Researcher: The target is a YncE family protein from Candidatus Rokubacteria bacterium, and the binder is an 85-residue minibinder.
Target sequence: MAVAESASTSGSLESQETVYVFNVGSKDVTLIDAASRQVRATRPLGASVRWLSNEQTYWDGRRIWTYDFPNNQVQAIAIDPKQVAVTRTIAGLGKGPGHSLVVLADKKKAAINVAGDNLIAFLDLEAGQVESTLKTGAFP
Starting binder sequence: MARPTRAELELIADVLRIVLRQQGNPELAESVRVSGGRIVFADPKYVVRVFENDDGSFTFALFRYDPDAPEPKLLMYILYRRRRR

Predicted complex (target, then binder):
């Protein structure tokens, strides 16, 4: 469920002085006013954020990509800091565990390891779906 | 190729102190310093990495490097949008 905050405040980030802290362990986001250093809110995010691979970029230009594998099924998740919400889920990627999600250099695609099915899934981030797969151990 | 300014680094250091205190880690929070154009902790297991986003904003990621773990643990992402004044 998308938060409708943007509809009333599409320019809410126009203050440009808000710092967003996405807290991995507590699955929430803390908003801090940069000028006053005051915490404005801490809001639940409603999703698990998993470890991302090895200092690769997680940012597609506007969203943070991460992954999870609830019920041993891998999914990729986009978090939009302006909406302070999960805004995209690409589910059903295969049997977990998942790991090593990387947003590729073009910022339009990502790759994720789907270890339970021994493959790498290449994702179209704009369309929100699997573009192709490659068997683990082969490098394209 | 923009880097965070000293003022921006001090802002993020303050943010780290605030959030780490709220999470029950005041000792770690109090150890945060801006040094040599970087945000550093007294405990070297904690590392901040900076990523410049293509809209000119920055992501700061706080990692913990455990000696027995093959990979670092991400603790938080901090998104700061640079504002020109």
């Amino acid at each position: 469920m998308a938060v409708a905050e943007s509809a009333s405040t599409s320019g809410s980030l126009e203050s440009q002085e808000t710092v967003y802290v996405f807290n991995v362990g507590s699955k929430d986001v803390t908003l801090i006013d940069a000028a006053s250093r005051q915490v404005r809110a801490t809001r639940p995010l409603g999703a698990s954020v998993r470890w991302l691979s090895n200092e690769q970029t997680y940012w597609d230009g506007r969203r943070i990509w991460t992954y999870d594998f609830p019920n041993n099924q891998v999914q990729a998740i986009a978090i939009d800091p302006k909406q302070v919400a999960v805004t995209r889920t690409i589910a059903g990627l295969g049997k977990g565990p998942g790991h090593s999600l990387v947003v590729l250099a073009d910022k339009k695609k990502a790759a994720i390891n789907v270890a339970g099915d021994n493959l790498i899934a290449f994702l179209d981030l704009e369309a929100g779906q699997v573009e192709s797969t490659l068997k683990t151990g082969a490098f394209p | 190729m923009a880097r965070p300014t000293r003022a921006e680094l001090e802002l993020i250091a303050d943010v780290l102190r605030i959030v780490l205190r709220q999470q029950g880690n005041p000792e770690l929070a109090e150890s945060v310093r801006v040094s040599g154009g970087r945000i550093v902790f007294a405990d070297p297991k904690y590392v901040v990495r900076v990523f410049e986003n293509d809209d000119g904003s920055f992501t700061f990621a706080l990692f913990r490097y455990d000696p027995d773990a093959p990979e670092p643990k991400l603790l938080m992402y901090i998104l700061y949008r640079r504002r020109r004044r």
No laboratory affinity measurements support the binding calls here; structures and outcomes alike are computed predictions. The first design takes the starting binder as the current lead and makes one edit, P72M, in the loop before strand 5. How does it fare?

Modeller: It ranks level with the current lead, so the lead stays as it is. P72 has no steady contact with the target, and neither does M72. The one gain is elsewhere, where the binder's F51 now also touches target N54. An exchange at a position that doesn't meet the target probably has little to act on.

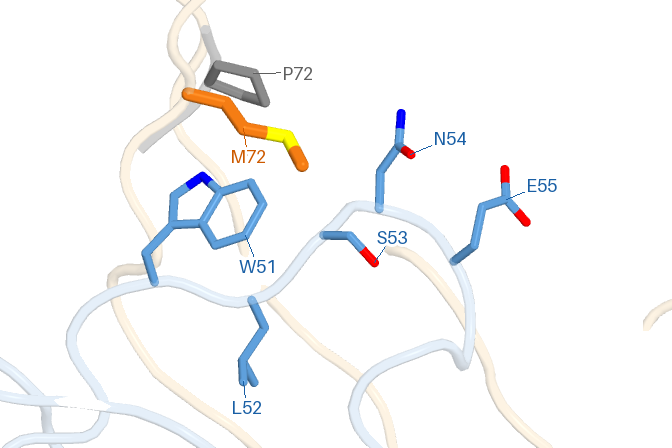
P72M in close-up, with the old side chain in gray, the new one in orange and target residues W51, L52, S53, N54 and E55 in blue. These views use one predicted model apiece and draw its polar contacts as dashes; the text follows the consensus of the predictions, so the two can differ.

Researcher: Next is Q23H, near the end of the binder's helix 1. One polar side chain replaces another.

Modeller: No real change is expected, and the lead keeps Q23. The glutamine hydrogen-bonds to target N23, which happens to share its number. H23 keeps that bond and also rests against the same asparagine, while the binder's F63 picks up target W51. Both side chains can hydrogen-bond, which may be why the swap is neutral.

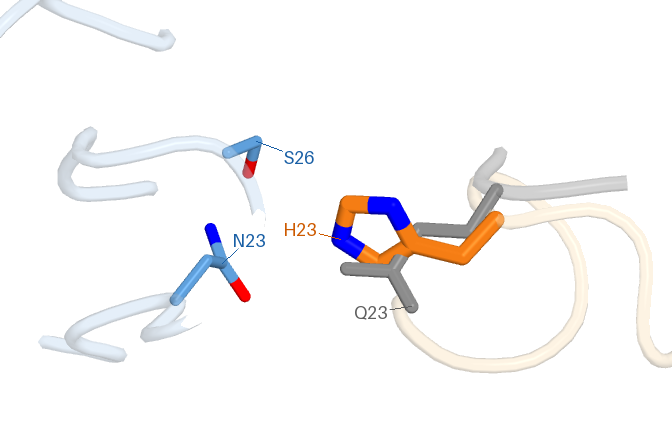
Close-up of Q23H beside target residues N23 and S26.

Researcher: Now four edits together: D14T/I18Y/D54T/R83N. The first two are on helix 1, and the others are in loops.

Modeller: This design ranks far worse, and none of the four is kept. The model doesn't settle on a trustworthy arrangement, so there are no new contacts to read. In the lead, D14 forms a salt bridge with target R37, and I18 lies against target I32 and R37. D54 only grazes W59, and R83 only grazes Q16 and E17. Losing the negative charge opposite R37 may contribute, but four edits at once can't be separated.

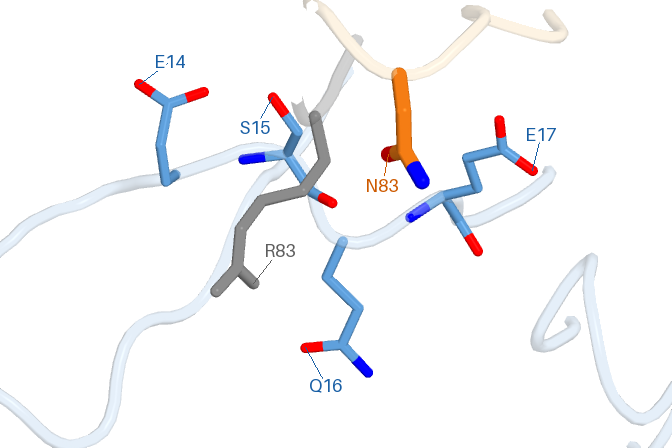
Close-up of R83N, one of the four edits, near target residues E14, S15, Q16 and E17.

Researcher: Another set of four, again on the starting binder: L11N/D14E/L74I/R81D. Positions 11 and 14 are on helix 1, 74 is in strand 5, and 81 is in the loop that follows.

Modeller: It underperforms the lead in silico, and all four edits are dropped. L11 covers target V19, A34 and R37, whereas N11 is left with a hydrogen bond to R37. E14 still lies against R37, but the salt bridge D14 made is no longer seen. I74 trades target V24 for W51, and D81 makes only slight contact, as R81 did. I18 also lets go of I32. Replacing a greasy side chain with a polar one at 11 plausibly costs something, though the set doesn't isolate it.

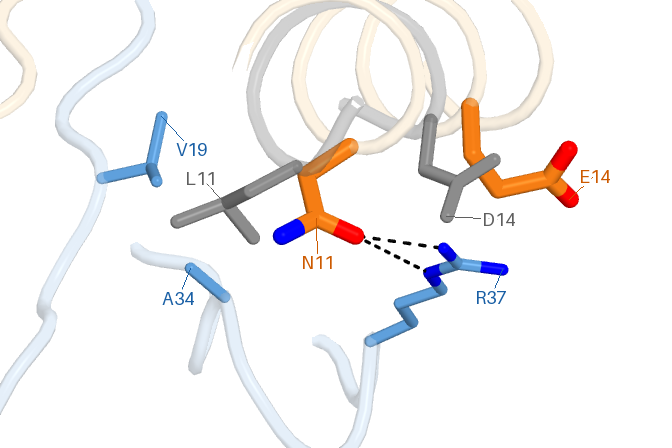
L11N and D14E in close-up, with target residues V19, A34 and R37.

Researcher: Back to a single edit, V19T on helix 1. The two side chains are similar in size, but threonine carries a hydroxyl.

Modeller: The model ranks it on a par with the lead, which keeps V19. The binder's V19 sits against target V21, and T19 does the same. A few contacts appear elsewhere: T59 meets target Y58, while F63 and P72 both reach W51. Similar size may explain why the position accepts the change.

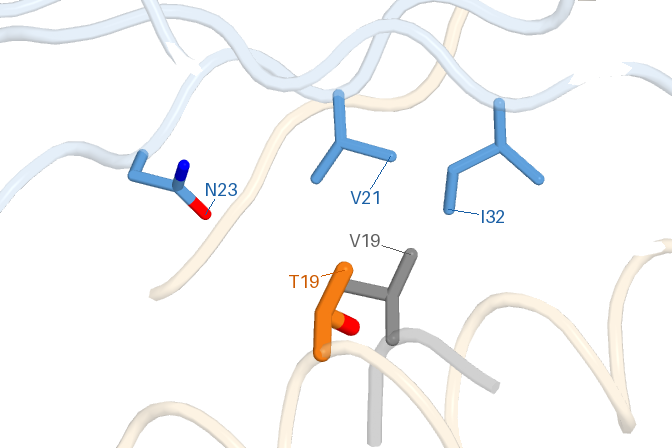
Close-up of V19T with target residues V21, N23 and I32.

Researcher: What about D14L alone? It puts a greasy side chain where the helix had an acidic one.

Modeller: It is expected to hurt, so D14 stays. L14 still touches target R37, but the salt bridge is gone. Its neighbours loosen too: L11 loses target V19, and I18 loses R37. Leucine has no charge to answer the arginine's, which is the likely reason. Because this is a single edit, the drop belongs to D14L itself.

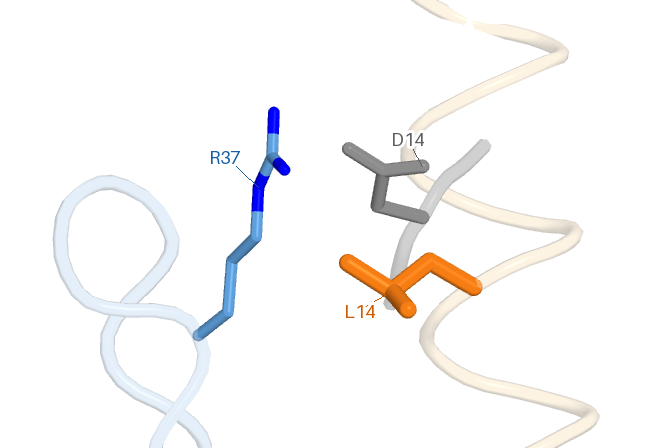
D14L in close-up against target residue R37.

Researcher: Position 19 again, this time V19I. That keeps the side chain greasy and makes it a little larger.

Modeller: Predicted binding is essentially unchanged, and the lead still carries V19. I19 holds on to target V21 and adds T30 and I32. More contact doesn't bring a better ranking here, and the contacts don't say why.

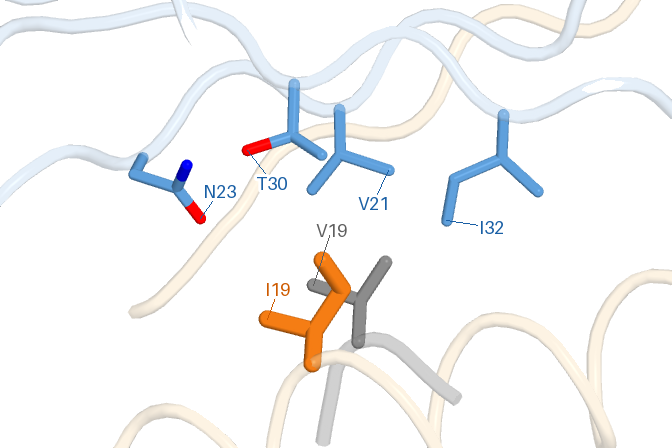
Close-up of V19I, showing target residues V21, N23, T30 and I32.

Researcher: The next design combines E10K/Q22V/P72D/R85H. The first two are on helix 1, the third is in the loop before strand 5, and the last is at the very end of the chain.

Modeller: It comes out even with the lead, and none of the edits is adopted. E10 only brushes target R37, and K10 does likewise. Q22 has a faint contact with T30 and V39 that V22 gives up. Positions 72 and 85 have no steady contact before or after. These positions sit at the margin of the interface or outside it, which probably explains the flat result.

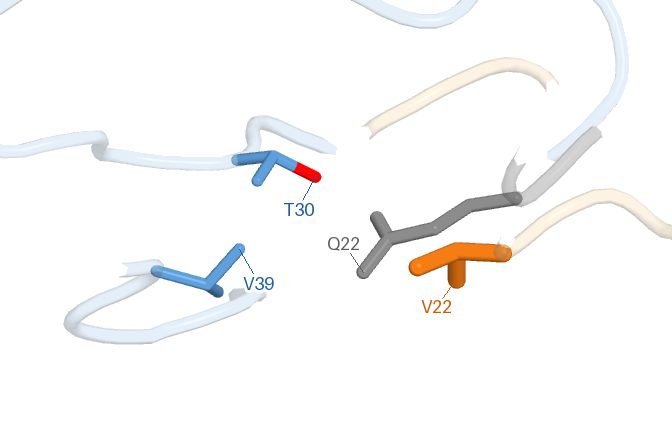
Close-up of Q22V, one of the four edits, near target residues T30 and V39.

Researcher: Now L11D/Q23Y/F51S/Y77A, which touches helix 1 twice, strand 3 once and strand 5 once.

Modeller: This one is much less likely to bind, by the model, and the lead is untouched. D11 gains a salt bridge with target R37 but gives up V19 and A34. Y23 lies against target N23 and hydrogen-bonds to D28. S51 still meets E55. A77 keeps the strand's backbone hydrogen bonds to F22, but its side chain now meets L52 instead of F22. The whole pose shifts, and I18 loses I32, although L74 gains R50 and Y80 gains V19. Three of the four edits shrink or remove greasy or aromatic surface, a plausible cause, but no single edit can be blamed.

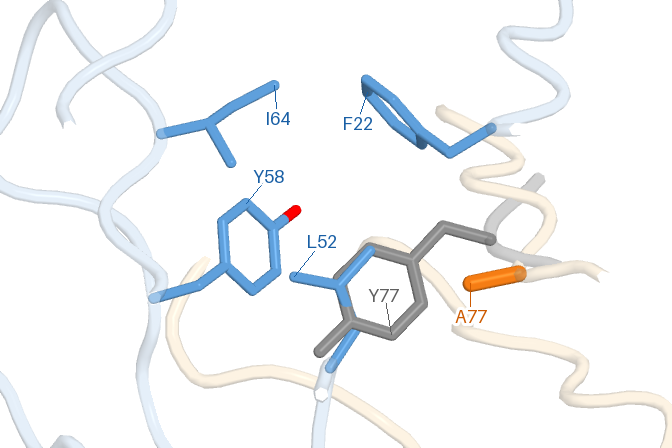
Y77A in close-up, one of the four edits, with target residues F22, L52, Y58 and I64.

Researcher: L11I is next, a change of shape at position 11 with no change in greasiness.

Modeller: It performs the same as the lead in silico, and L11 remains. I11 keeps target A34 and R37 but loses V19. The binder's Y80 now covers V19 and also reaches A34. Leucine and isoleucine are both greasy and of equal size, so either may serve here.

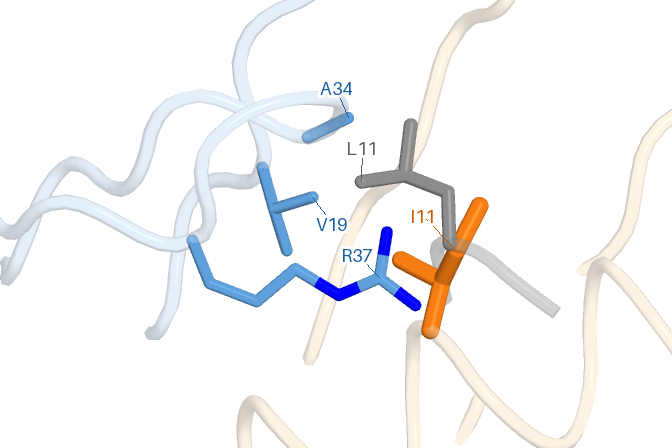
Close-up of L11I with target residues V19, A34 and R37.

Researcher: Then Y65R, in a loop after strand 4. A large aromatic gives way to a positive charge.

Modeller: The ranking doesn't move, and Y65 is retained. Neither side chain has a steady contact with the target. Even a change this drastic seems to matter little away from the interface.

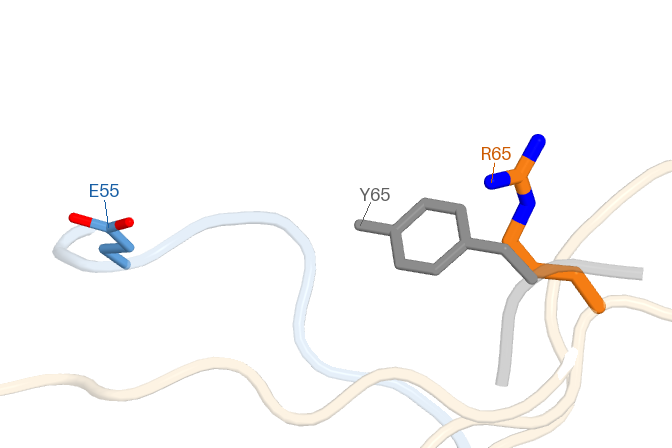
Y65R in close-up, with target residue E55 nearby.

Researcher: And R85Y, the reverse kind of swap, at the last residue of the chain?

Modeller: Also neutral by the model, so R85 stays in the lead. There is no steady target contact with either residue, just as with H85 in the earlier combination. The chain end probably lies clear of the interface.

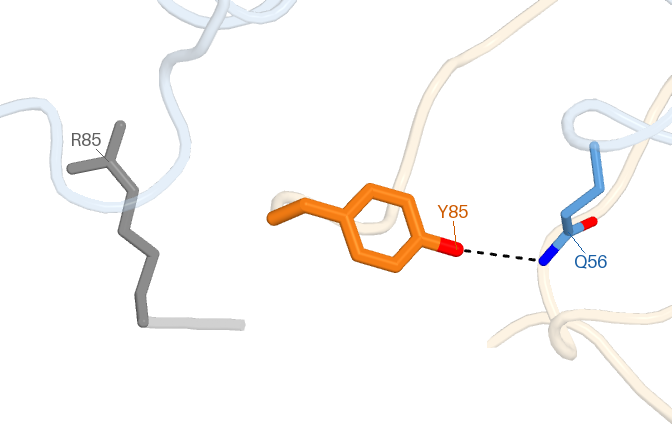
Close-up of R85Y near target residue Q56, with the old binder laid onto the new pose.

Researcher: Y80I is in strand 5, close to its end. It removes an aromatic ring and a hydroxyl.

Modeller: No gain or loss is predicted, and Y80 is kept. The tyrosine only skims target V19, while I80 settles against E17. The pose shifts, and the neighbouring R81 forms backbone hydrogen bonds with target T18 and rests on Y20. The new contacts may offset whatever the ring supplied.

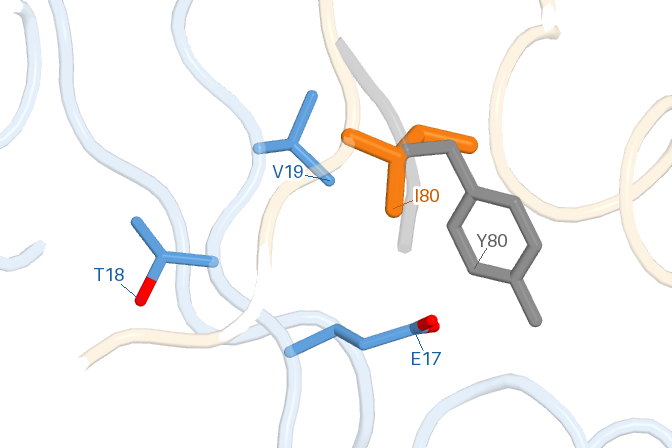
Y80I in close-up with target residues E17, T18 and V19.

Researcher: Staying in strand 5, the next edit is I78V, which trims a greasy side chain slightly.

Modeller: It is rated equal to the lead, and I78 is carried on. Both side chains sit against target V21, and F51 gains a contact with W51. Valine is still greasy and only a little smaller, so the fit probably survives.

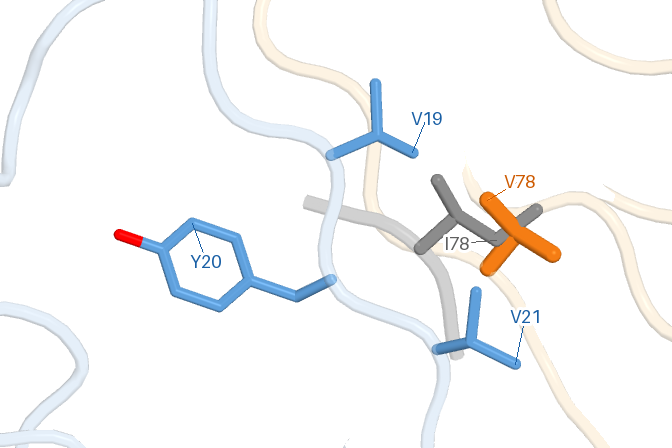
Close-up of I78V against target residues V19, Y20 and V21.

Researcher: Position 11 once more, now with L11P on helix 1.

Modeller: That edit is expected to reduce affinity, and L11 stays. P11 keeps target R37 but loses V19 and A34. The pose shifts, and I18 drops I32. Proline fits poorly inside a helix, so the damage may come from the backbone as well as from the lost contacts.

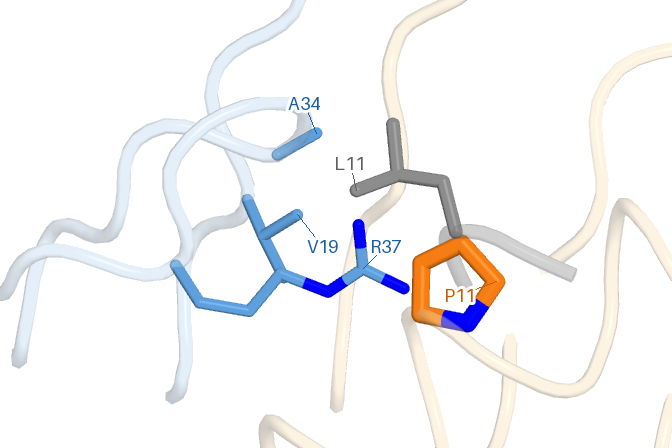
L11P in close-up, with target residues V19, A34 and R37.

Researcher: Next, L11A/P72A/Y77K/I78M, which covers helix 1, the loop before strand 5 and two neighbours within that strand.

Modeller: It ranks worse than the lead, and the set is discarded. A11 barely reaches target A34 and R37, and its hold on V19 is gone. Position 72 still has no steady contact. K77 keeps both its backbone hydrogen bonds and its side-chain contact with F22, and M78 still meets V21. I12 and Y80 each pick up V19, and L74 picks up R50, without rescuing the ranking. The small alanine leaves much less greasy surface at 11, which may be part of the cost, though the edits came together.

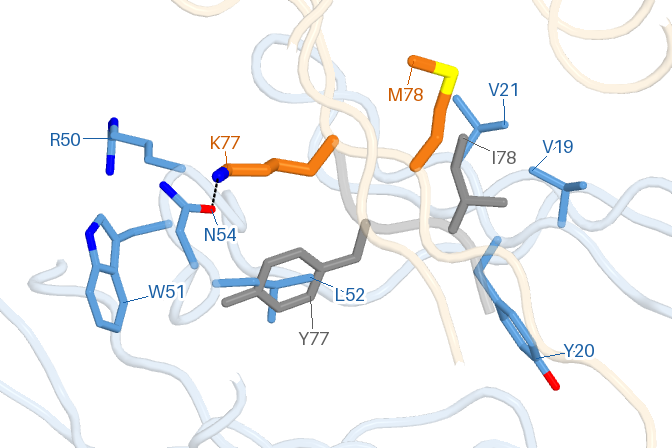
Close-up of Y77K and I78M with target residues V19, Y20, V21, R50, W51, L52 and N54.

Researcher: Now F51I by itself, in strand 3. It exchanges an aromatic side chain for a smaller, branched one.

Modeller: This edit is expected to help, and F51I becomes part of the current lead. F51 leans on target E55, whereas I51 leans on S53 and N54. Nearby, S57 gains a hydrogen bond to Y58. The smaller side chain may let this edge of the binder sit differently, but the contacts only partly account for the gain.

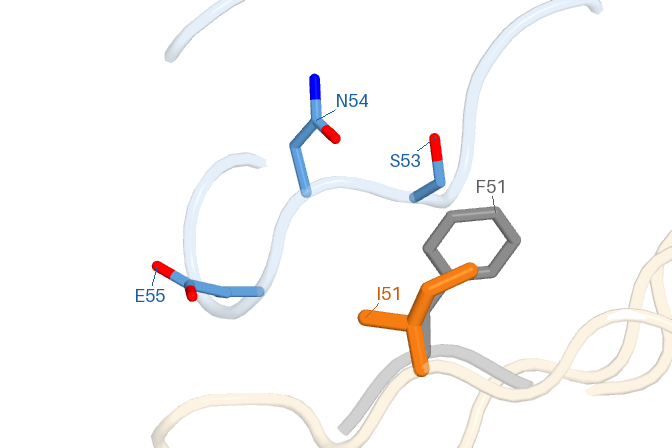
Close-up of F51I beside target residues S53, N54 and E55, with the old binder laid onto the new pose.

Researcher: With I51 in place, the next design adds I78W in strand 5, a much larger aromatic.

Modeller: It ranks far worse, so I78 stays and the lead is still the F51I design. W78 actually touches more, meeting target V19 as well as V21. D54 also gains a salt bridge with K107, and T59 both touches and hydrogen-bonds to Y58. Against that, L11 loses V19, N53 loses its contact with Y58, and S57 loses its hydrogen bond there. The likeliest reading is that the indole is too bulky for this spot and disturbs its neighbours.

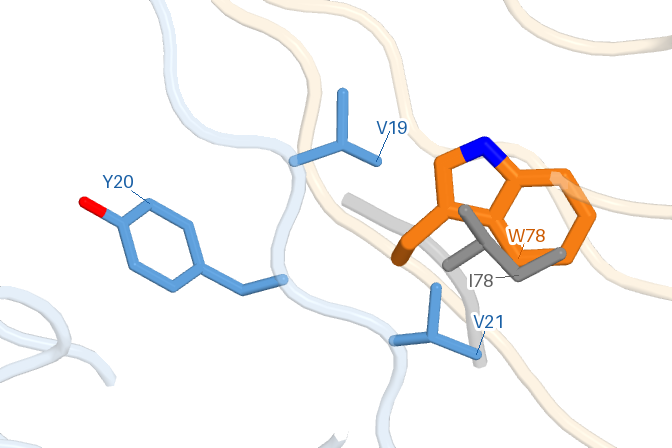
I78W in close-up with target residues V19, Y20 and V21.

Researcher: The next design makes four edits to the current lead: V19Y/I51F/N53Q/Y77F. Position 19 is on helix 1, 51 and 53 are in strand 3, and 77 is in strand 5. I51F restores the starting residue.

Modeller: It outperforms the lead in silico, and all four edits are carried forward. Y19 leaves target V21 for N23. F51 now covers N54, Q56 and Y58, where I51 had S53 and N54. N53 only rested on Y58, while Q53 hydrogen-bonds to Q56 and Y58 and lies against W59. F77 keeps the backbone hydrogen bonds to F22 and still covers F22, V49 and L52, though it gives up R50 and W51.

The pose shifts as well. E52 gains a hydrogen bond to Q56 through its own backbone, D54 pairs with K107, and D55 meets W59. I18 loses R37, and the hydrogen bonds from Q23 to N23 and from S57 to Y58 disappear. Broader aromatic and polar contact along strand 3 is a reasonable explanation, but the credit can't be divided among the four edits.

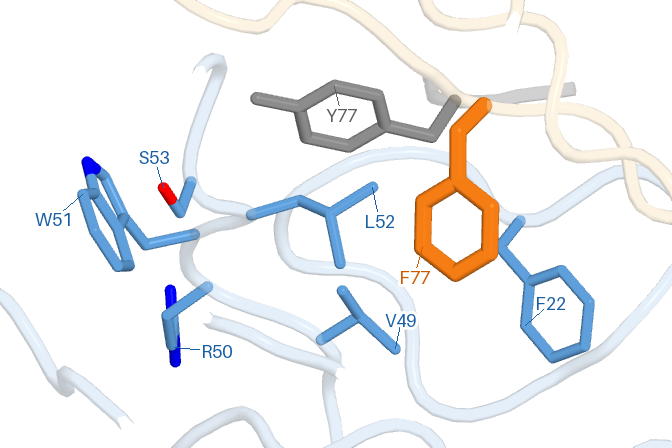
Close-up of Y77F, one of the four edits, with target residues F22, V49, R50, W51, L52 and S53.

Researcher: So which design finishes on top, and what does it say about this target?

Modeller: That last one is the overall best, and it is predicted to rank far better than the starting binder. With F51 restored, it differs from the start by V19Y/N53Q/Y77F.
Final binder sequence: MARPTRAELELIADVLRIYLRQQGNPELAESVRVSGGRIVFADPKYVVRVFEQDDGSFTFALFRYDPDAPEPKLLMFILYRRRRR

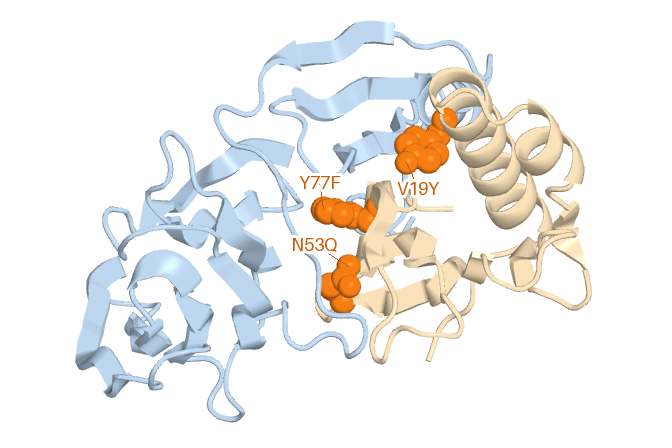
The whole final complex, with the target in pale blue, the binder in pale orange and the side chains that differ from the start as orange spheres.

Researcher: Taken position by position, what does the target want from a binder?

Modeller: On helix 1, the predictions favor a greasy residue at 11, over target V19, A34 and R37. Leucine and isoleucine rank alike, and proline ranks worse. Asparagine, aspartate and alanine appear only in losing combinations, so their individual costs are uncertain. At 14, they favor aspartate, which pairs with R37. Leucine alone hurts, and glutamate, seen only in a losing set, doesn't keep the salt bridge. Position 19 is forgiving: valine, threonine and isoleucine are equivalent, and tyrosine belongs to the best design without being tested alone.

Strand 5 runs beside the target's own strand, with backbone hydrogen bonds from 75, 77 and 79 to V24, F22 and Y20. At 78, a medium-sized greasy residue is favored against V21: isoleucine and valine are equal, and tryptophan is strongly disfavored. An aromatic at 77 looks suitable over F22, V49 and L52. Phenylalanine is in the best design, while alanine and lysine occur only in losing ones, so that lesson is tentative.

Strand 3 and its loop face target residues N54 to W59. Position 51 appears to want a greasy side chain, but which one depends on its surroundings. Isoleucine beats phenylalanine in the starting binder, yet phenylalanine returns in the best design. Q53 suits the polar and aromatic mix of Q56, Y58 and W59. D54 can pair with K107, but that salt bridge also forms in the poorly ranked I78W design, so it isn't enough alone.

Positions 65, 72 and 85 make no steady contact, and the single edits there change nothing, so they are poor places to look for affinity. What the predictions advise against is removing the acid opposite R37, breaking helix 1 with proline, or forcing a very bulky ring into position 78. Counting contacts is also a weak guide, since V19I and I78W both add some without ranking better.